Side chains at an antibody interface with a Bacteroidota sorting domain

The starting design is an antibody Fv set against a secretion system C-terminal sorting domain-containing protein from Bacteroidota, possibly just one domain of it. Every structure and binding outcome here comes from computation, not measurement.

Target: MKKNYLLIIVLLTSTLSFGQLSNSEPRNGYNQIDGFAVYPNPITNGSFRISFTQGTTKELKVYDMLGKLVLAKNVRRNVLIKVDKLNPGIYILRVEEDGKKATRKLVIE

Starting design: VH: EVQLVESGGGLVQPGGSLRLSCEASEIIGDLPLMNWVRQAPGKGLEWVSIIGAFGKINYADSVKGRFTISRDNSKNTMYLQMNSLRAEDTAVYYCARMGFGTYFDFWGQGTLVTVSS VL: QSVLTQPPSVSAAPGQKVTISCSGSSSNIGSNGVSWYQQLPGTAPKLLIYDNNKRPSGIPDRFSGSKSGTSATLGITGLQTGDEADYYCGTYGGSNSPLVFGGGTKLTVL

Folding the sequences together gives this model.
Amino acid sequence: MKKNYLLIIVLLTSTLSFGQLSNSEPRNGYNQIDGFAVYPNPITNGSFRISFTQGTTKELKVYDMLGKLVLAKNVRRNVLIKVDKLNPGIYILRVEEDGKKATRKLVIE
Amino acid sequence: EVQLVESGGGLVQPGGSLRLSCEASEIIGDLPLMNWVRQAPGKGLEWVSIIGAFGKINYADSVKGRFTISRDNSKNTMYLQMNSLRAEDTAVYYCARMGFGTYFDFWGQGTLVTVSS
Amino acid sequence: QSVLTQPPSVSAAPGQKVTISCSGSSSNIGSNGVSWYQQLPGTAPKLLIYDNNKRPSGIPDRFSGSKSGTSATLGITGLQTGDEADYYCGTYGGSNSPLVFGGGTKLTVL
């Protein structure tokens, strides 16, 4: 009886160990806003689209890698954002709605 | 609450080297924009260096080529390697986290670097 | 000397109001958010105000900030002896510097 119990414990512990790999990913990628999506990324022609499940007003801000604000806009729905005046490079997109936050790496080519 | 603790300060001769460390108490949920800011005795605050989003690094002109900022994310620790030290580098060195929009929301207690013969 | 100009000192009695000015240019204060820092004697700086007029958690509302054109102002009401400190403004420093500080203002509470 003890041998069968020990075999079951070993099998259960081996299956549980696969669940540990996903919780240390980029600090800048978490999302609290339903349906938040950004495309295309990389941005190849000076604009990207941002979409949400809810049509409520959100603050959209884009920062450079040193934290300087380079674009700010209030948005409600799926919307096209022009960035043709920004230099090519890596930026941080932040969206905020009633204390909820979303962050995404933005690549402008 | 983020706590930042600096170490590695001390007395060194001109031309010498020191390595400062800044240990953070926890992983920050936003992008870590980590900085060194210094204050010479009786003087104001001077920005020294940043390691910003996705590892973007920059330096004040006064330290370029002599100071190197780096980070070990496995230890939640930022470093400042200071080479070719001069008397004018004498200061308390603060580790500071920067929020987006360029302001310092958390500061360490500072570590004193004295460059003197 | 400093890109951002502050008066070197101000003073007022306990319970009074004081303002501290920070003057810059269109390329720094005029186009960017301003932050303010308190440095009590022998201690590290602490953030008081960010984005011109916002207070982080734990900062009492007797500390306030404003910006007009290329100048920013820190206001402190109900002065306490524990408010005696150096105060620094800061804003965007240019393409290679995320932040530049003012020269600092020593507040004396008499």

Numbering runs sequentially along each chain. Binder residues are marked VH or VL, and unmarked residues are the target's.

The Fv sits around the loop from Asp64 to Lys68. VH Ala53 and VH Gly101 hydrogen-bond backbone to backbone with Met65 and Gly67. VH Ile50 and VH Lys56 lie against Leu66, while VH Leu31, VH Phe54 and VH Phe100 gather around Ile92 on a nearby strand. VL Asn32 and VL Tyr92 meet Lys68.

1. VH p.Gly29His, p.Phe100Tyr and p.Thr102Asn: good idea or bad idea for binding? Good idea; predicted affinity rises, and this becomes the running best. In a shifted pose, VH Tyr100 keeps the packing on Tyr63, Ile92 and Arg94 and adds Gly67. VH Asn102 trades packing on Gly67 for a hydrogen bond to the Leu66 backbone, a natural partner for an amide. VH His29 makes no lasting contact. No single mutation can take the credit.

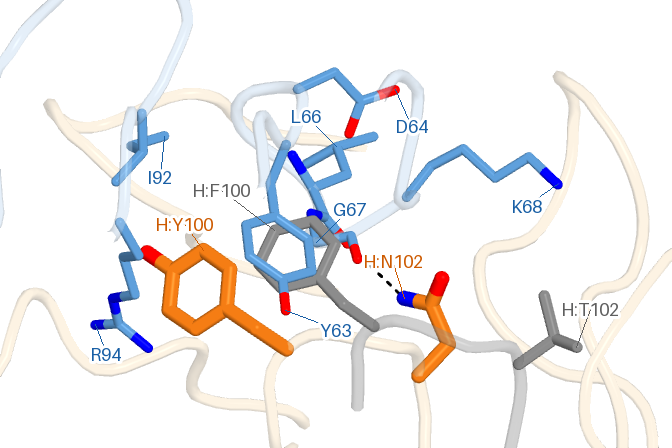
VH p.Phe100Tyr and p.Thr102Asn near Tyr63, Leu66, Gly67 and Ile92, with old side chains gray, new ones orange and target residues blue. Throughout, dashed lines are the polar contacts of just the one model drawn; the text goes by what most predictions agree on, which may be fewer bonds.

2. Is the variant with VH p.Phe54Leu, VH p.Asn102Ser and VL p.Tyr92Arg predicted to be the better binder? No, predicted far worse. VH Leu54 loses Ile92, and the shorter VH Ser102 loses the Leu66 bond. VL Arg92 still lies against Lys68, but the pose moves and VL Asn32 releases that lysine. The losses probably add up.

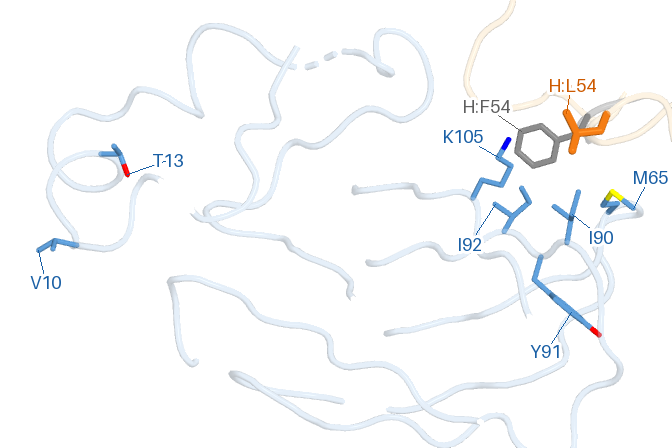
VH p.Phe54Leu near Met65, Ile90, Ile92 and Lys105.

3. Would VH p.Asn58Ile with VL p.Gly94Ser make a stronger or a weaker candidate? Stronger, the prediction suggests, and both are carried forward. VH Asn58 only grazes Leu66, whereas isoleucine nestles against it, plausibly burying more nonpolar surface. The pose also shifts, and VL position 94 has no stable contact before or after.

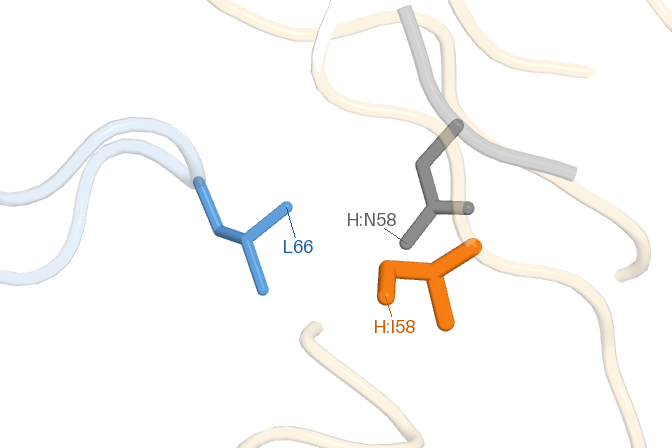
VH p.Asn58Ile beside Leu66.

4. Do VH p.Pro32Arg, VH p.Gly99Ala and VL p.Pro98Ala leave affinity unchanged? No, predicted affinity increases, making this the running best. Unlike proline, VH Arg32 reaches Glu25, packing against it and hydrogen-bonding to its backbone. VH Leu33 also settles onto Leu66. Neither alanine engages the target, though replacing prolines and a glycine may help by reshaping the loops.

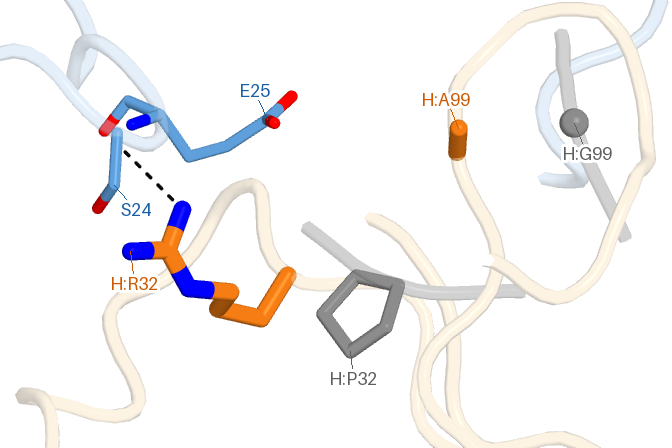
VH p.Pro32Arg and p.Gly99Ala near Ser24 and Glu25.

5. What happens to binding with VH p.Arg97Lys, VH p.Tyr100His and VL p.Asn32Leu? It is predicted to fall sharply, and no reliable pose emerges. Histidine offers a smaller, more polar ring to Tyr63 and Ile92, and a leucine side chain cannot hydrogen-bond to Lys68. Either could matter, as could replacing VH Arg97, which skims Ser24 and Glu25.

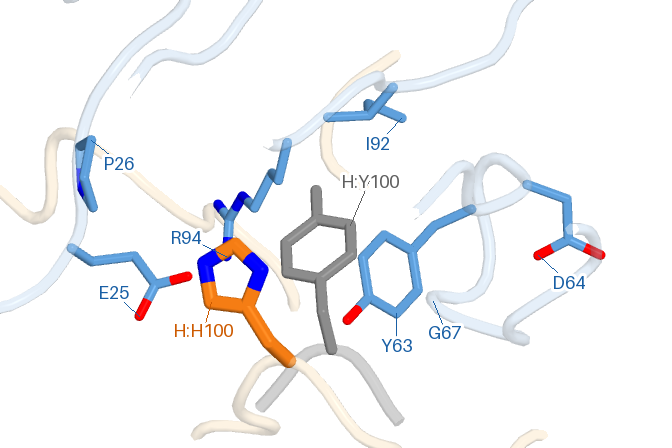
VH p.Tyr100His near Tyr63, Gly67 and Ile92, overlaid on the earlier pose.

6. VH p.Leu33Trp, p.Ala53Phe and p.Tyr100Met: good idea or bad? Bad idea; modelled binding drops steeply. VH Trp33 gains broad packing and a bond to the Met65 backbone, but VH Phe53 loses its own bond there. VH Met100 gives up Gly67 and Ile92, touching Tyr63 and Arg94. The added bulk may drive the accompanying pose shift, which costs contacts with Glu25, Arg27 and Asn28.

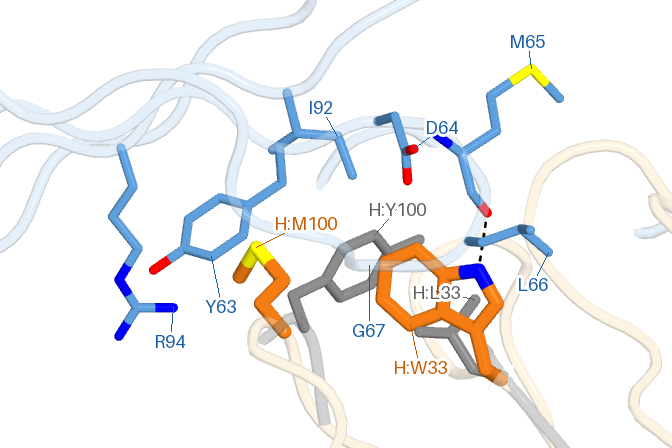
VH p.Tyr100Met and p.Leu33Trp near Tyr63, Met65 and Ile92, with the old binder overlaid on the new pose.

7. Is VH p.Leu33Val with p.Tyr100Phe predicted to bind better? No, predicted worse. The shorter VH Val33 only brushes Met65 and Leu66. VH Phe100 preserves the ring's contacts and adds Arg94, but lacks the hydroxyl. Either small subtraction could be responsible.

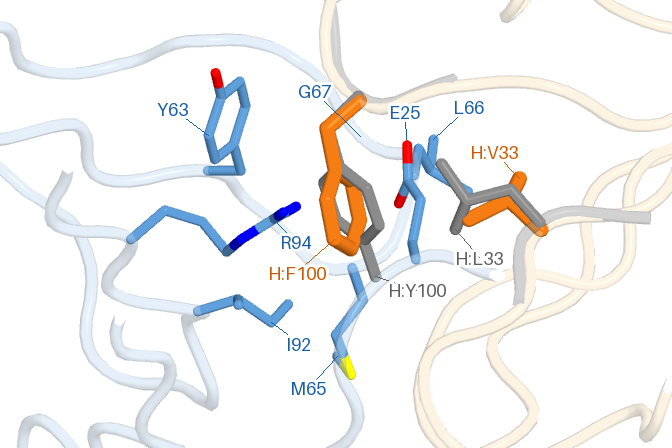
VH p.Tyr100Phe and p.Leu33Val near Tyr63, Leu66 and Ile92.

8. Would VH p.Glu26Lys, p.Arg97Ile and p.Asn102Thr give a stronger or a weaker candidate? Much weaker, by prediction. VH Asn102 bonds to the backbone of Leu66 and Lys68 in the running best, whereas threonine merely rests against Gly67 and Lys68. That is the likeliest cost, although the other mutations alter charge and thin out faint contacts around Ser24.

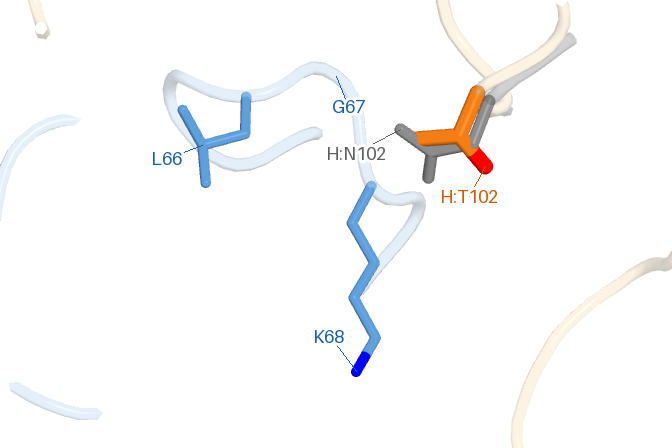
VH p.Asn102Thr beside Leu66, Gly67 and Lys68.

9. Do VH p.Glu26Thr and p.Lys56Phe leave affinity intact? No, predicted affinity drops. VH Phe56 covers Met65 and Leu66 as lysine does, and VH Thr26 loses only glancing contacts. Elsewhere, VH His29, VH Leu33 and VH Phe54 slip off Arg27, Leu66 and Asn28 respectively, so the cost may be indirect.

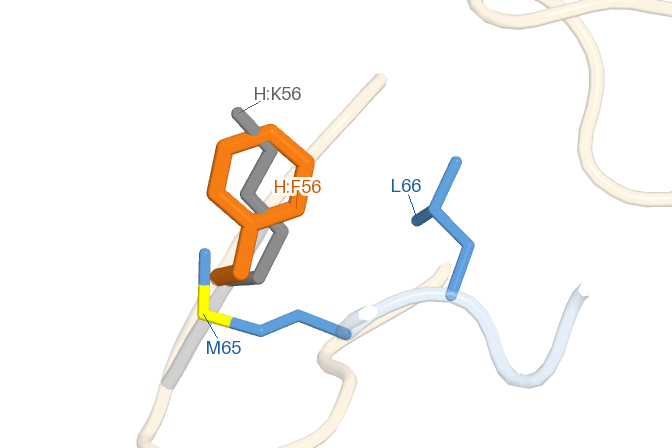
VH p.Lys56Phe beside Met65 and Leu66, with the old binder overlaid on the new pose.

10. What happens with VH p.His29Gln, p.Ala53Ile and p.Lys56Trp? Predicted binding goes far down, with no trustworthy placement. In the running best, VH His29 bonds to the Glu25 backbone and leans on Arg27. Replacing it risks both, while isoleucine and tryptophan may crowd Met65.

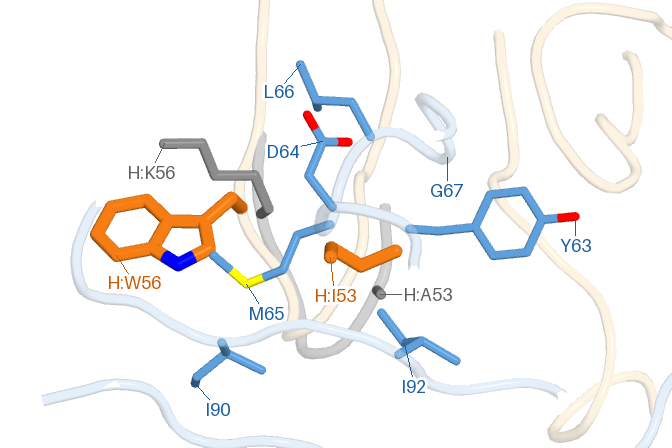
VH p.Lys56Trp and p.Ala53Ile near Met65, Leu66 and Ile92, overlaid on the earlier pose.

11. VH p.Ile50Arg and p.Tyr100Thr: good idea or bad? Bad idea; expected binding plunges and the pose is unresolved. Arginine brings a charge to a nonpolar contact with Leu66, and threonine is probably too small to span Tyr63 and Ile92.

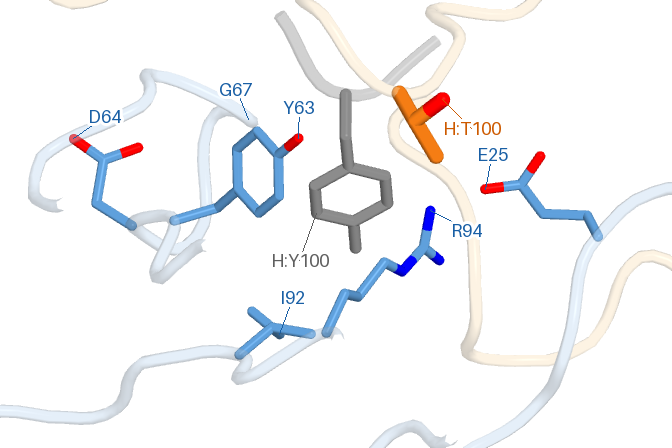
VH p.Tyr100Thr near Tyr63, Gly67 and Ile92, overlaid on the earlier pose.

12. Is the VH p.Glu26Tyr, p.Leu31Phe and p.Ala53Lys variant predicted to bind better? No, predicted far worse. VH Lys53 keeps its Met65 bond and adds a salt bridge to Glu25, and VH Tyr26 reaches Gln20. But the pose shifts, and VH Phe31 meets Pro26 in place of Arg27, Asn28 and Ile92. The new contacts apparently cannot repay the lost packing.

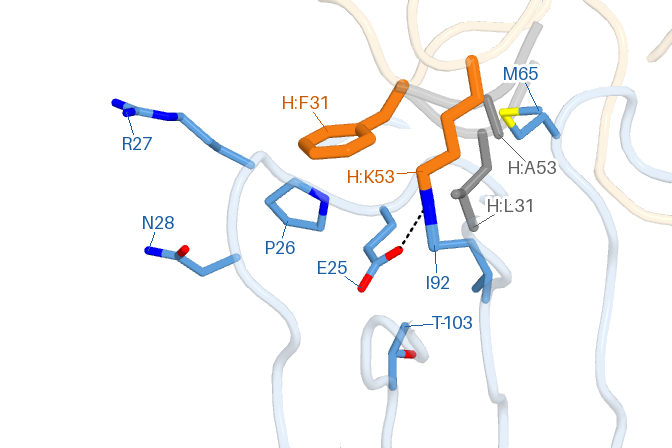
VH p.Leu31Phe and p.Ala53Lys near Glu25, Pro26, Met65 and Ile92.

13. Would VH p.Gly52Lys with VL p.Asn32Trp be stronger or weaker? Far weaker in the model, which finds no convincing pose. VH Gly52 just grazes Met65, perhaps leaving little room for lysine, and tryptophan replaces the amide that bonds to Lys68.

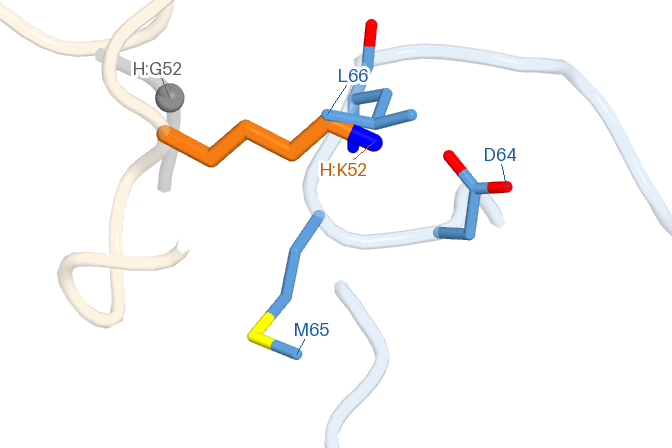
VH p.Gly52Lys near Asp64, Met65 and Leu66, overlaid on the earlier pose.

14. Do VH p.Arg97Phe, VL p.Asn32Phe and VL p.Tyr92Ile leave affinity intact? No, predicted affinity drops heavily, and the placement is uncertain. Lys68 is offered only nonpolar side chains in place of its hydrogen-bond partner and tyrosine neighbor, probably a poor trade. Losing the arginine near Glu25 may contribute.

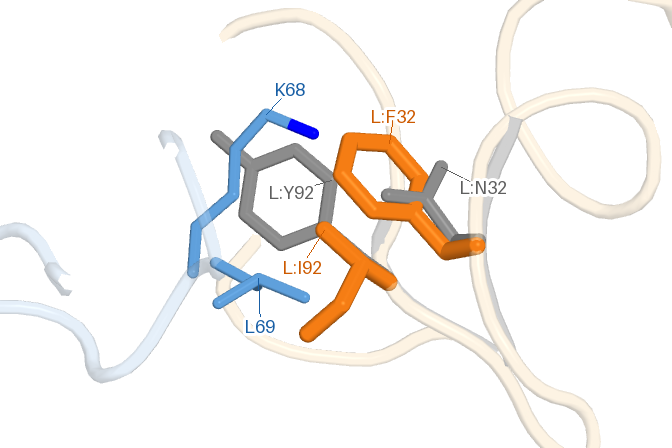
VL p.Asn32Phe and p.Tyr92Ile near Lys68 and Leu69, overlaid on the earlier pose.

15. What happens with VH p.His29Trp, p.Leu33His and p.Gly101Thr? Computed binding falls a long way, without a dependable pose. Branched threonine may disturb the backbone pairing with Gly67, histidine puts polarity beside Leu66, and tryptophan may fit poorly by Glu25 and Arg27.

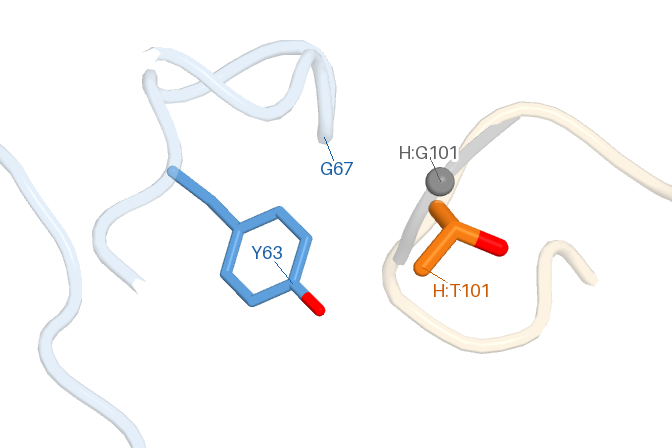
VH p.Gly101Thr near Tyr63 and Gly67, overlaid on the earlier pose.

16. VH p.Ile27Thr, VH p.Gly101Leu and VL p.Tyr92Arg: good idea or bad? Bad idea; predicted binding drops sharply. VH Leu101 keeps the Gly67 bond and adds packing on Tyr63 and Leu69. VL Arg92 forms a salt bridge with Asp64 but sits near the like-charged Lys68. VH Thr27 loses a faint touch on Arg27, and the shifted pose sheds contacts with Glu25, Arg27 and Asn28, which may outweigh the gains.

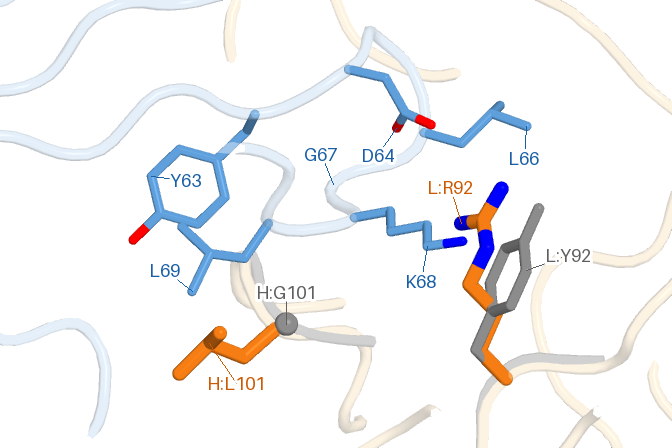
VL p.Tyr92Arg and VH p.Gly101Leu near Tyr63, Asp64, Lys68 and Leu69, with the old binder overlaid on the new pose.

17. Is VH p.Ile27Thr with p.Arg32Lys predicted to bind better? No, predicted comparable, so the running best stands. VH Thr27 skims Arg27 as isoleucine does. VH Lys32 keeps the charge but loses the Glu25 bond, and VH Leu33 leaves Leu66, suggesting that neither contact is essential.

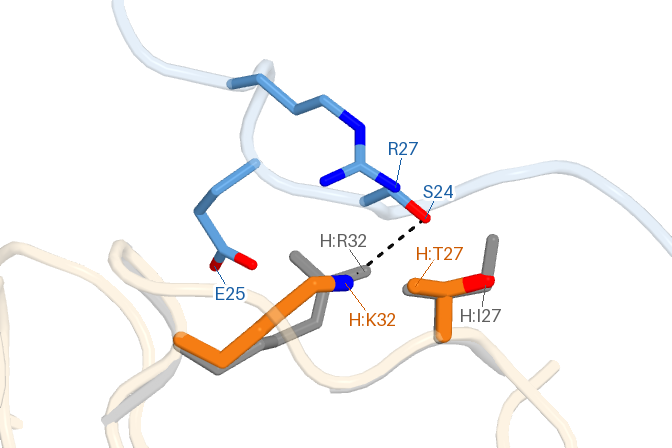
VH p.Arg32Lys and p.Ile27Thr near Ser24, Glu25 and Arg27, with the old binder overlaid on the new pose.

The best design overall is variant 4, which includes the mutations of variants 1 and 3. It has a confidently modelled interface and is predicted to bind far better than the start.

Final design: VH: EVQLVESGGGLVQPGGSLRLSCEASEIIHDLRLMNWVRQAPGKGLEWVSIIGAFGKIIYADSVKGRFTISRDNSKNTMYLQMNSLRAEDTAVYYCARMAYGNYFDFWGQGTLVTVSS VL: QSVLTQPPSVSAAPGQKVTISCSGSSSNIGSNGVSWYQQLPGTAPKLLIYDNNKRPSGIPDRFSGSKSGTSATLGITGLQTGDEADYYCGTYGSSNSALVFGGGTKLTVL

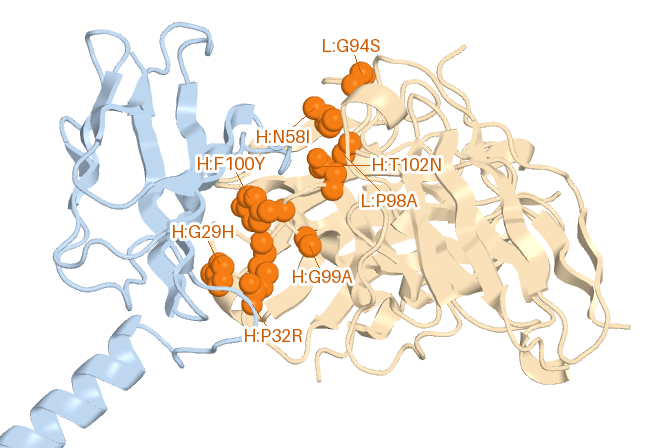
The final complex, with the target pale blue, the binder pale orange and side chains that differ from the start as orange spheres.

Because mutations come in groups, single-position preferences remain inferences. The predictions favor holding the Met65 to Lys68 loop by its backbone, with small VH Ala53 and VH Gly101 and the amide of VH Asn102. Leu66 suits aliphatic neighbors at VH 33, 50 and 58, alongside the long chain of VH Lys56. The surface around Tyr63, Ile90 and Ile92 suits VH Leu31 and aromatic rings at VH 54 and 100. Lys68 is best met by polar VL Asn32 and aromatic VL Tyr92, and the Glu25 to Asn28 stretch by VH His29, VH Leu31 and arginine or lysine at VH 32.

The predictions disfavor added bulk at VH 52, 53, 56 and 101, nonpolar replacements for VL Asn32, charge at VH 50, and new salt bridges that come at the expense of existing packing.